Client: What is the target, and where is the site?

Consultant: It is a Ruminococcus sp. protein containing a sporulation initiation factor Spo0A C-terminal domain, and our sequence may be just one domain of it. The site is mostly helical.

Client: The target sequence is: MKNIIKEAAKQNNVSVKEVHREIGAAIDEGMKCTDPYAIEFWKQFGGKKPTVEQFLKALSACVSSEISKA

The starting nanobody, numbered sequentially like the target, is: QVQLVESGGGLVQAGGSLRLSCAASGSILLPYNMGWYRQAPGKERELVAAINIEDTTAYADSVKGRFTISRDNAKNTVYLQMNSLKPEDTAVYYCNFKTLSRPGGGVVVYDYWGKGTPVTVSS

The two are predicted to dock like this:
């Protein structure tokens, strides 16, 4: 997870702290979404805002789920 | 604002190899899931291979051992190495990027698709 944030910072020419803040903002906006698939995704965190690290891990796990449904 | 450019498709004899590339341009904060799909005439689009931000890969059973997905973070590019090609691999191949992008209107994740690159495997 730390390497992923560092890579994003390098590619966007910004600090690691800024990337972490932007992902936190993306989580805040995503949790406001009323789409049924988004609601199901956020349920895995028990109604709490995940950390940036927890969020990225959850997104990464979706790859295996997509293949099993093929 | 993100554009996907696919290359590397074409005509090849059975048993041959091709390497597909898909480069993303534009403002991407973090690509968290990238993949290749294919669609043969008269068939539904199917997932071929996927790779995530930790380089965990997944493959459809029909291509395991023959196809390898990889990526280059510095170039925002995903590759599909296709070896031991068979006529049933004939399809249009589409790349897909799932990204985190800066919010502009409330949706923070985006799903981008390439226009497709045709692959024909002759017997």
């Amino acid at each position: 997870m730390k390497n992923i944030i560092k890579e994003a910072a390098k590619q966007n020419n910004v600090s690691v702290k800024e990337v972490h803040r932007e992902i936190g903002a993306a989580i805040d906006e995503g949790m406001k979404c009323t789409d049924p698939y988004a609601i199901e995704f956020w349920k895995q965190f028990g109604g709490k805002k995940p950390t940036v690290e927890q969020f990225l891990k959850a997104l990464s796990a979706c790859v295996s789920s997509e293949i099993s449904k093929a | 604002q993100v554009q996907l450019v696919e290359s590397g498709g074409g005509l090849v004899q059975a048993g041959g190899s091709l390497r597909l590339s898909c480069a993303a341009s534009g403002s991407i904060l973090l690509p968290y899931n990238m993949g290749w799909y294919r669609q043969a005439p008269g068939k539904e689009r199917e997932l071929v291979a996927a790779i995530n931000i930790e380089d965990t890969t997944a493959y459809a059973d029909s291509v395991k051992g023959r196809f390898t997905i990889s990526r280059d973070n510095a170039k925002n590019t995903v590759y599909l190495q296709m070896n031991s090609l068979k006529p049933e691999d004939t399809a249009v191949y589409y790349c897909n990027f799932k990204t985190l992008s800066r919010p502009g209107g409330g949706v923070v994740v985006y799903d981008y698709w390439g226009k497709g690159t045709p692959v024909t495997v002759s017997s």

Consultant: The model cannot place that starting binder reliably. Every structure and outcome here is computed, with designs judged at their predicted interface, and none is measured.

Client: What does N52F/I53N do in the binder's CDR2?

Consultant: This mutant is computed to be unfavorable. Position 52 turns aromatic and 53 turns polar, but neither version settles on the target, so contacts cannot explain the difference.

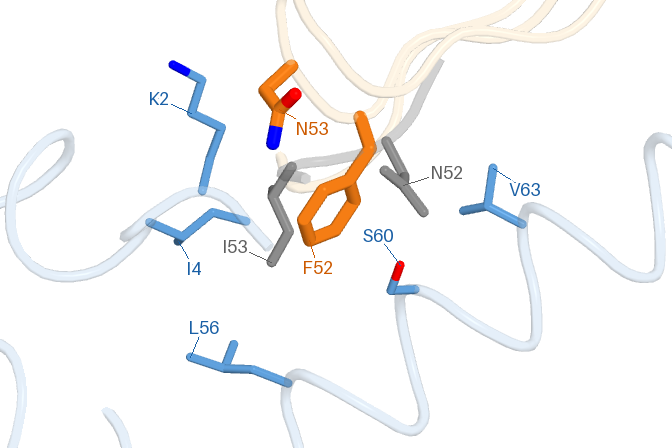
N52F/I53N near target Ile4, Leu56 and Ser60, with old side chains gray, new ones orange and target residues blue. These views use one predicted model apiece and draw its polar contacts as dashes; the description keeps to bonds found in a majority of the models.

Client: And L30I/I53L, in CDR1 and CDR2?

Consultant: That is predicted to boost binding, and it becomes the parent sequence. A defined pose appears, with binder Ile30 against target Ile4, Ala8 and Leu56, and binder Leu53 against target Met1, Ile4 and Ser60. Both edits only shift a branch point, suggesting that shape matters on this largely nonpolar patch, though neither can be credited separately.

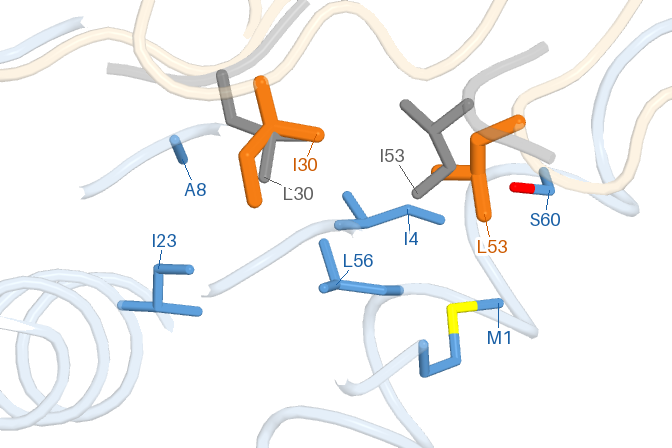
L30I/I53L beside target Met1, Ile4, Ala8, Leu56 and Ser60.

Client: How about G105R/V107W in CDR3?

Consultant: It is expected to hurt. Binder Gly105 has no stable contact, Val107 rests on target Ala26, and the mutant's placement is uncertain. Tryptophan may be too large there, or arginine may restrict a loop that glycine keeps flexible.

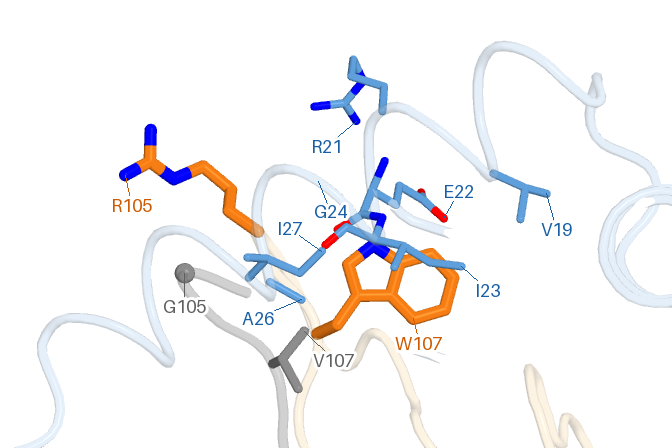
G105R/V107W overlaid on the earlier pose, near target Glu22, Ile23 and Ala26.

Client: What happens with Y32F/L53R?

Consultant: By the model, it is far less likely to bind. Binder Tyr32 lies against target Leu59, and Leu53 against target Met1, Ile4 and Ser60, but the mutant has no dependable pose. A charge on that greasy patch could be costly, although the missing tyrosine hydroxyl may also matter.

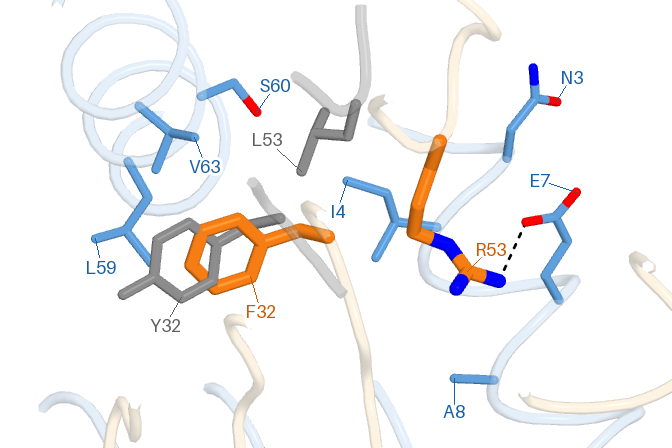
Y32F/L53R with target Ile4, Leu59, Ser60 and Val63.

Client: What about I30Y alone?

Consultant: The edit is computed to be strongly unfavorable, leaving the binding position unresolved. Binder Ile30 fits among target Ile4, Ala8 and Leu56, a space probably too tight for a phenol ring.

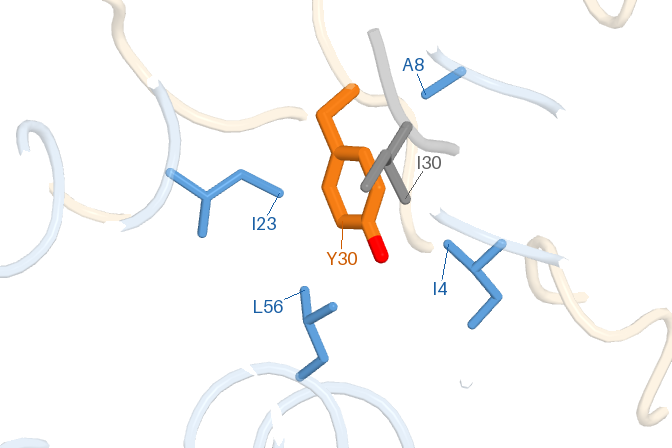
I30Y among target Ile4, Ala8, Ile23 and Leu56.

Client: And L100F, in CDR3?

Consultant: Binding is predicted to diminish sharply. Binder Leu100 meets target Phe55 and Leu59, whereas with phenylalanine no clear complex forms. Both side chains are hydrophobic, so the ring's bulk or rigidity is the likely problem.

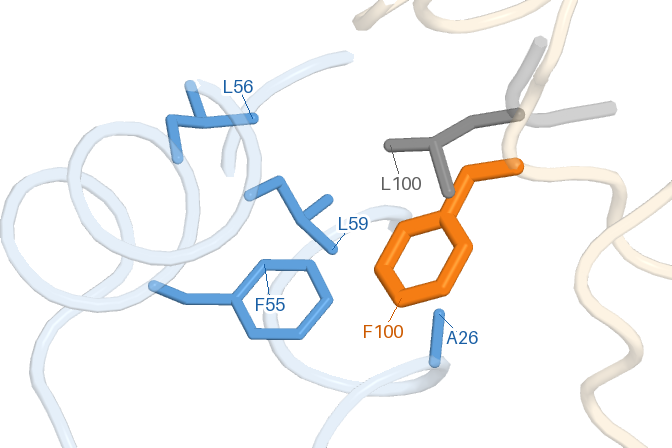
L100F next to target Phe55, Leu56 and Leu59.

Client: How does L29G/N33L fare in CDR1?

Consultant: Expect it to hurt considerably. Binder Leu29 covers target Val19 and Ile23, and Asn33 touches target Val63, but the mutant cannot be placed with confidence. Glycine removes a hydrophobic side chain, a plausible cause, though N33L may contribute.

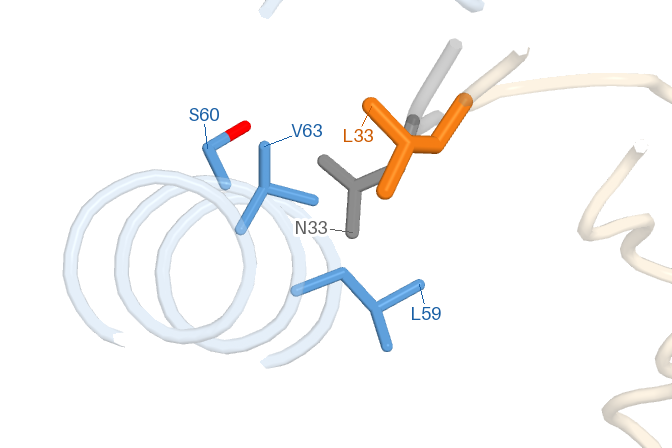
N33L near target Leu59, Ser60 and Val63.

Client: What does I30F/L100E give?

Consultant: A mutant much less likely to bind, by the model, with no settled pose. It puts a ring where binder Ile30 meets target Ile4, Ala8 and Leu56, and a carboxylate where Leu100 meets target Phe55 and Leu59. Crowding or buried charge could each be responsible.

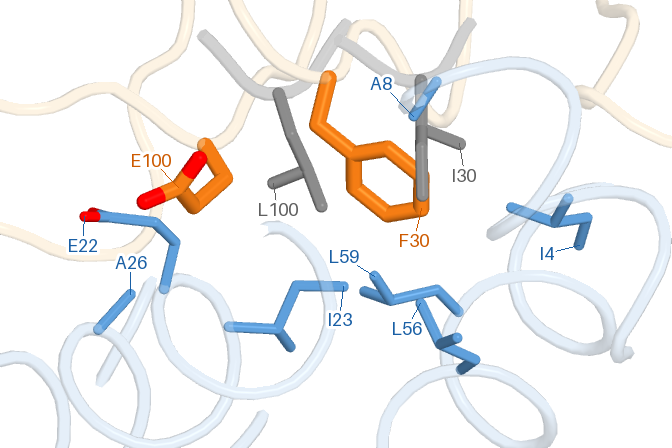
I30F/L100E with target Ile4, Ala8, Leu56 and Leu59.

Client: And Y32L/E54D?

Consultant: Predicted binding is essentially unchanged, so the parent sequence stays. Binder Leu32 keeps tyrosine's contact with target Leu59 and adds packing and a backbone hydrogen bond to target Ser60. However, the shorter Asp54 lacks glutamate's contact with target Met1, and binder Leu100 leaves target Phe55 and Leu59. Gains and losses seem to cancel.

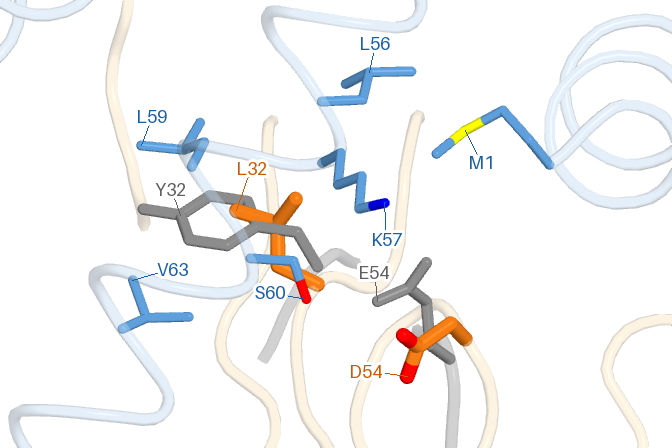
Y32L/E54D beside target Met1, Lys57, Leu59 and Ser60.

Client: What about Y32L by itself?

Consultant: That is expected to help, and it becomes the parent sequence. Binder Leu32 holds target Leu59 and gains the backbone hydrogen bond to target Ser60. Binder Ile30 reaches target Ile23, while Asn33 hydrogen-bonds to target Ser64 and touches Ile67, although a few other contacts lapse. The smaller side chain may let CDR1 sit closer. The comparison also implies that E54D offsets this benefit.

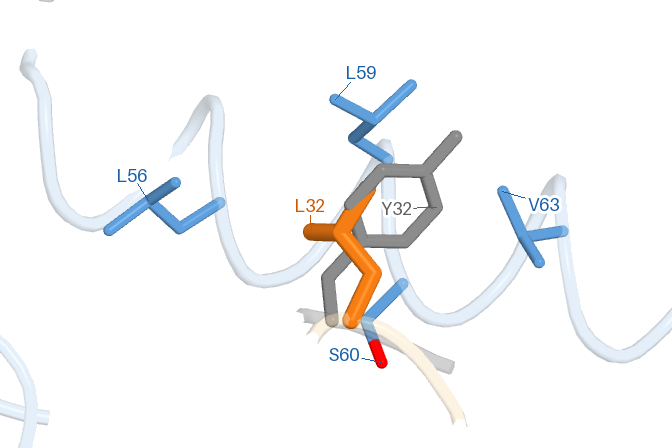
Y32L against target Leu56, Leu59, Ser60 and Val63.

Client: How does L32A/L53V compare?

Consultant: It is computed to be highly unfavorable, and its pose is unreliable. Binder Leu32 reaches target Leu59, and Leu53 now spans target Met1, Leu56 and Ser60. Shortening both probably leaves gaps in the hydrophobic contact.

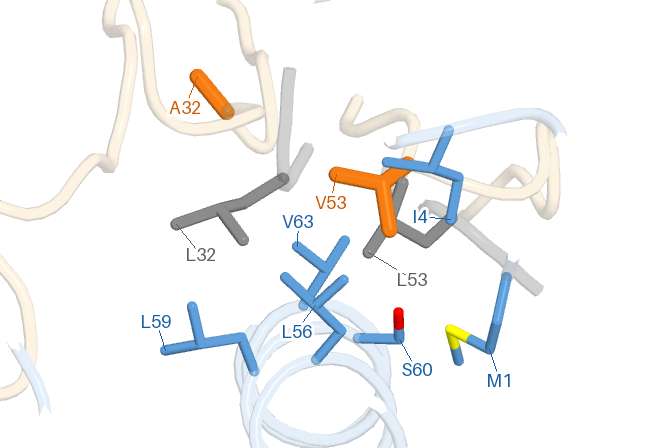
L32A/L53V near target Met1, Leu56, Leu59 and Ser60.

Client: And P31I, in CDR1?

Consultant: The model expects no real change, so it is not kept. Neither proline nor isoleucine consistently touches the target here, which may explain the tolerance. Binder Asn33 loses its hydrogen bond to target Ser64 at little apparent cost.

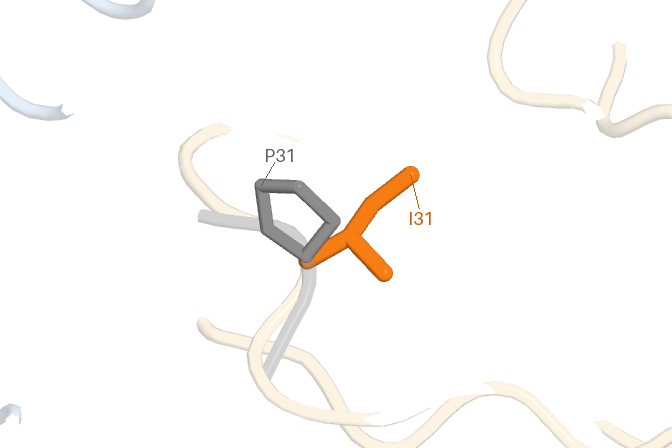
P31I, with no target residue close enough to be drawn.

Client: What does L29R do?

Consultant: It is predicted to diminish binding. Binder Leu29 lies on target Val19 and Ile23, whereas arginine only grazes target Ala8 and Asn12. Binder Ser27 and Arg102 also lose their hydrogen bonds to target Asn12. The charged side chain seems to abandon the nonpolar patch and disturb its polar neighbors.

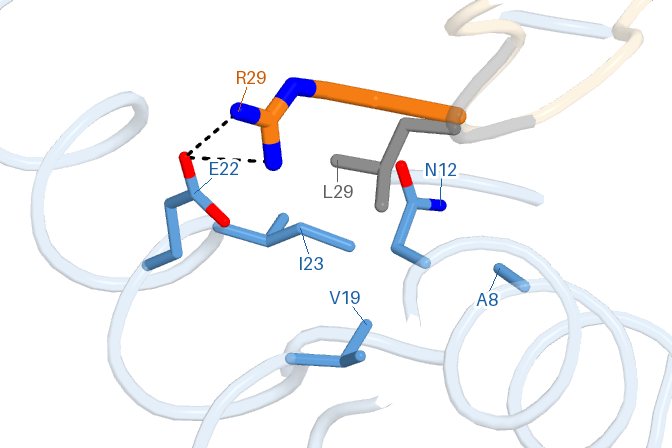
L29R with target Ala8, Asn12, Val19 and Ile23.

Client: What if we make I30L/L53I?

Consultant: That reversal is expected to hurt badly. Binder Ile30 contacts target Ile4, Ile23 and Leu56, and Leu53 contacts target Met1, Leu56 and Ser60. Restoring the original isomers makes placement uncertain again, even with Leu32 present, which supports the importance of branching.

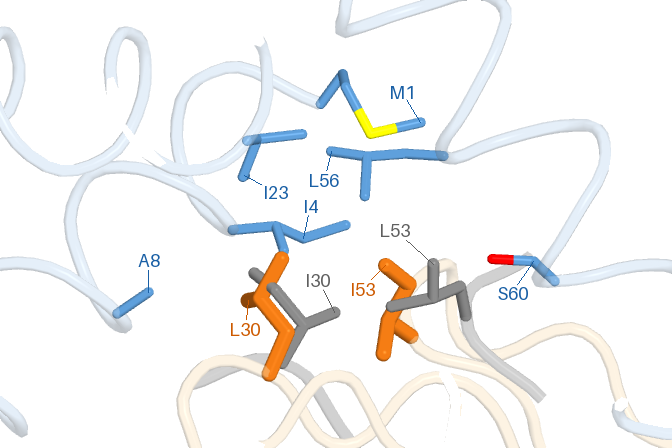
I30L/L53I among target Met1, Ile4, Ile23, Leu56 and Ser60.

Client: And I30L/V108G?

Consultant: Here too, the model makes binding far less likely and finds no trustworthy pose. Binder Val108 has no regular target contact, so suspicion falls on losing Ile30's fit against target Ile4, Ile23 and Leu56. Still, glycine could loosen CDR3.

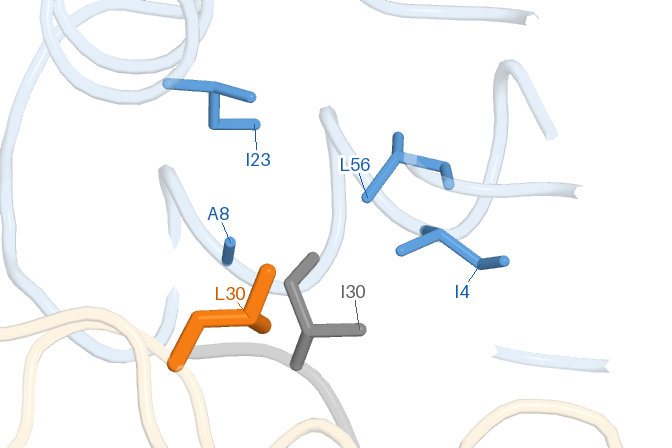
I30L near target Ile4, Ala8, Ile23 and Leu56.

Client: How about E54Q/R102S?

Consultant: Predicted binding diminishes greatly, and the complex becomes ill-defined. Binder Glu54 only brushes target Met1 and Lys57, while Arg102 forms a salt bridge with target Glu22 and a hydrogen bond with Asn12. Serine lacks the charge and reach for those, making it the likelier culprit, though the edits are not separated.

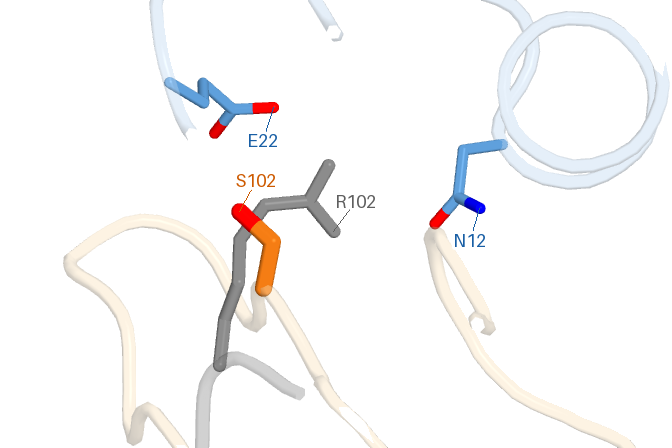
R102S overlaid on the earlier pose, with target Asn12 and Glu22.

Client: What comes of G106K/V109A, in CDR3?

Consultant: The pair is computed to be favorable and joins the parent sequence. Binder position 106 makes no lasting contact either way, and Ala109 gives up valine's contact with target Leu59. Binder Ala58 gains target Ile67 and Leu100 gains target Ile23, while Asn33 and Lys98 let go of that same Ile67. These shifts do not clearly explain the gain.

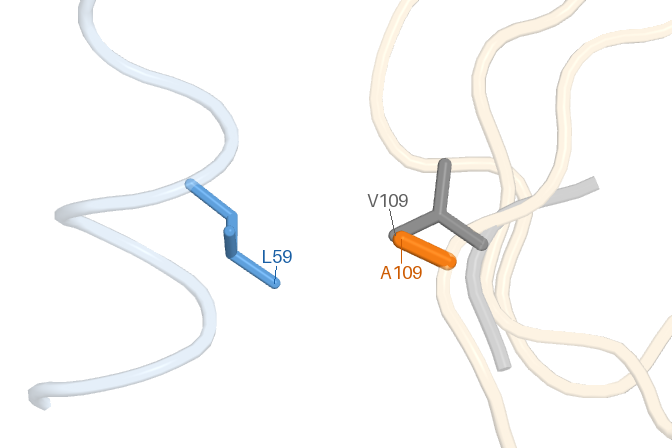
V109A beside target Leu59.

Client: And P31I/Y110Q?

Consultant: It is expected to help, so both edits are carried forward. Binder Pro31 touches target Ile4 in this parent sequence, but Ile31 makes no steady contact, nor does either residue at 110. Binder Leu53 regains target Ile4, and Asn33 and Lys98 return to target Ile67. Meanwhile, binder Ala58 leaves Ile67, and Ile30 and Leu100 leave target Ile23. The effect looks indirect. P31I alone is neutral in an earlier background, but that does not establish Y110Q as the cause.

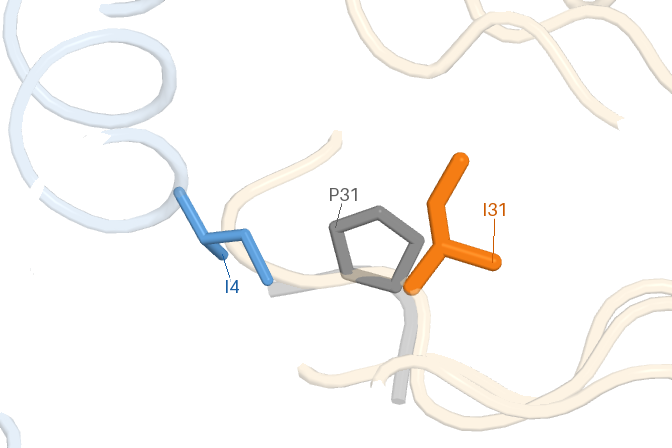
P31I near target Ile4.

Client: Which design is best overall?

Consultant: That one, carrying L30I/P31I/Y32L/L53's leucine from I53L, plus G106K/V109A/Y110Q. It has a confidently modelled interface and is predicted to be far more likely to bind than the start.

Its sequence is: QVQLVESGGGLVQAGGSLRLSCAASGSILIILNMGWYRQAPGKERELVAAINLEDTTAYADSVKGRFTISRDNAKNTVYLQMNSLKPEDTAVYYCNFKTLSRPGGKVVAQDYWGKGTPVTVSS

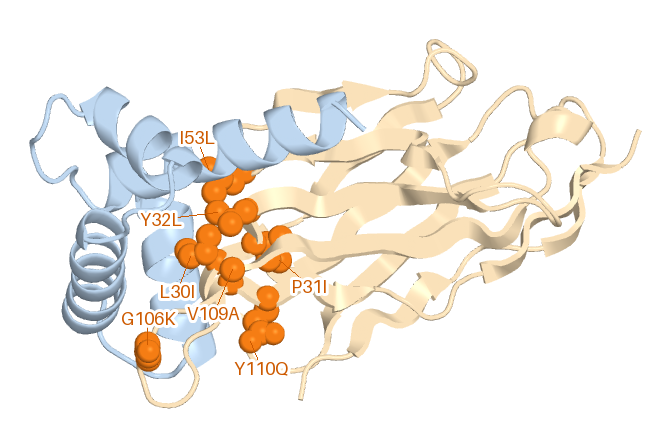
The whole final complex, with the target pale blue, the binder pale orange and side chains that differ from the start as orange spheres.

Client: So what does this target want from a binder?

Consultant: The predictions favor closely fitted aliphatic side chains at the center. Binder Leu29 covers target Val19 and Ile23, Ile30 meets target Leu56, and Leu32 and Leu100 share target Leu59. Binder Leu53 lies against target Met1, Ile4 and Ser60, and both Leu32 and Leu53 make backbone hydrogen bonds to that serine. Binder Val107 rests on target Glu22, Ile23 and Ala26, while Asn33, Leu47 and Lys98 gather around target Ile67.

Around that core, they favor polar partners. Binder Arg102 pairs with target Glu22, and Glu54 sits by target Lys57. Hydrogen bonds link binder Ser27 and Ile28 to target Asn12, binder Asn52 to target Ser64, and framework Ala74 and Asn76 to target Gln11.

Single edits argue against tyrosine at binder position 30, phenylalanine at 100 and arginine at 29, and for leucine over tyrosine at 32. Paired edits suggest, less firmly, avoiding charge at 53 or 100, shrinking the core leucines, shortening Glu54, removing Arg102, or swapping the isomers at 30 and 53.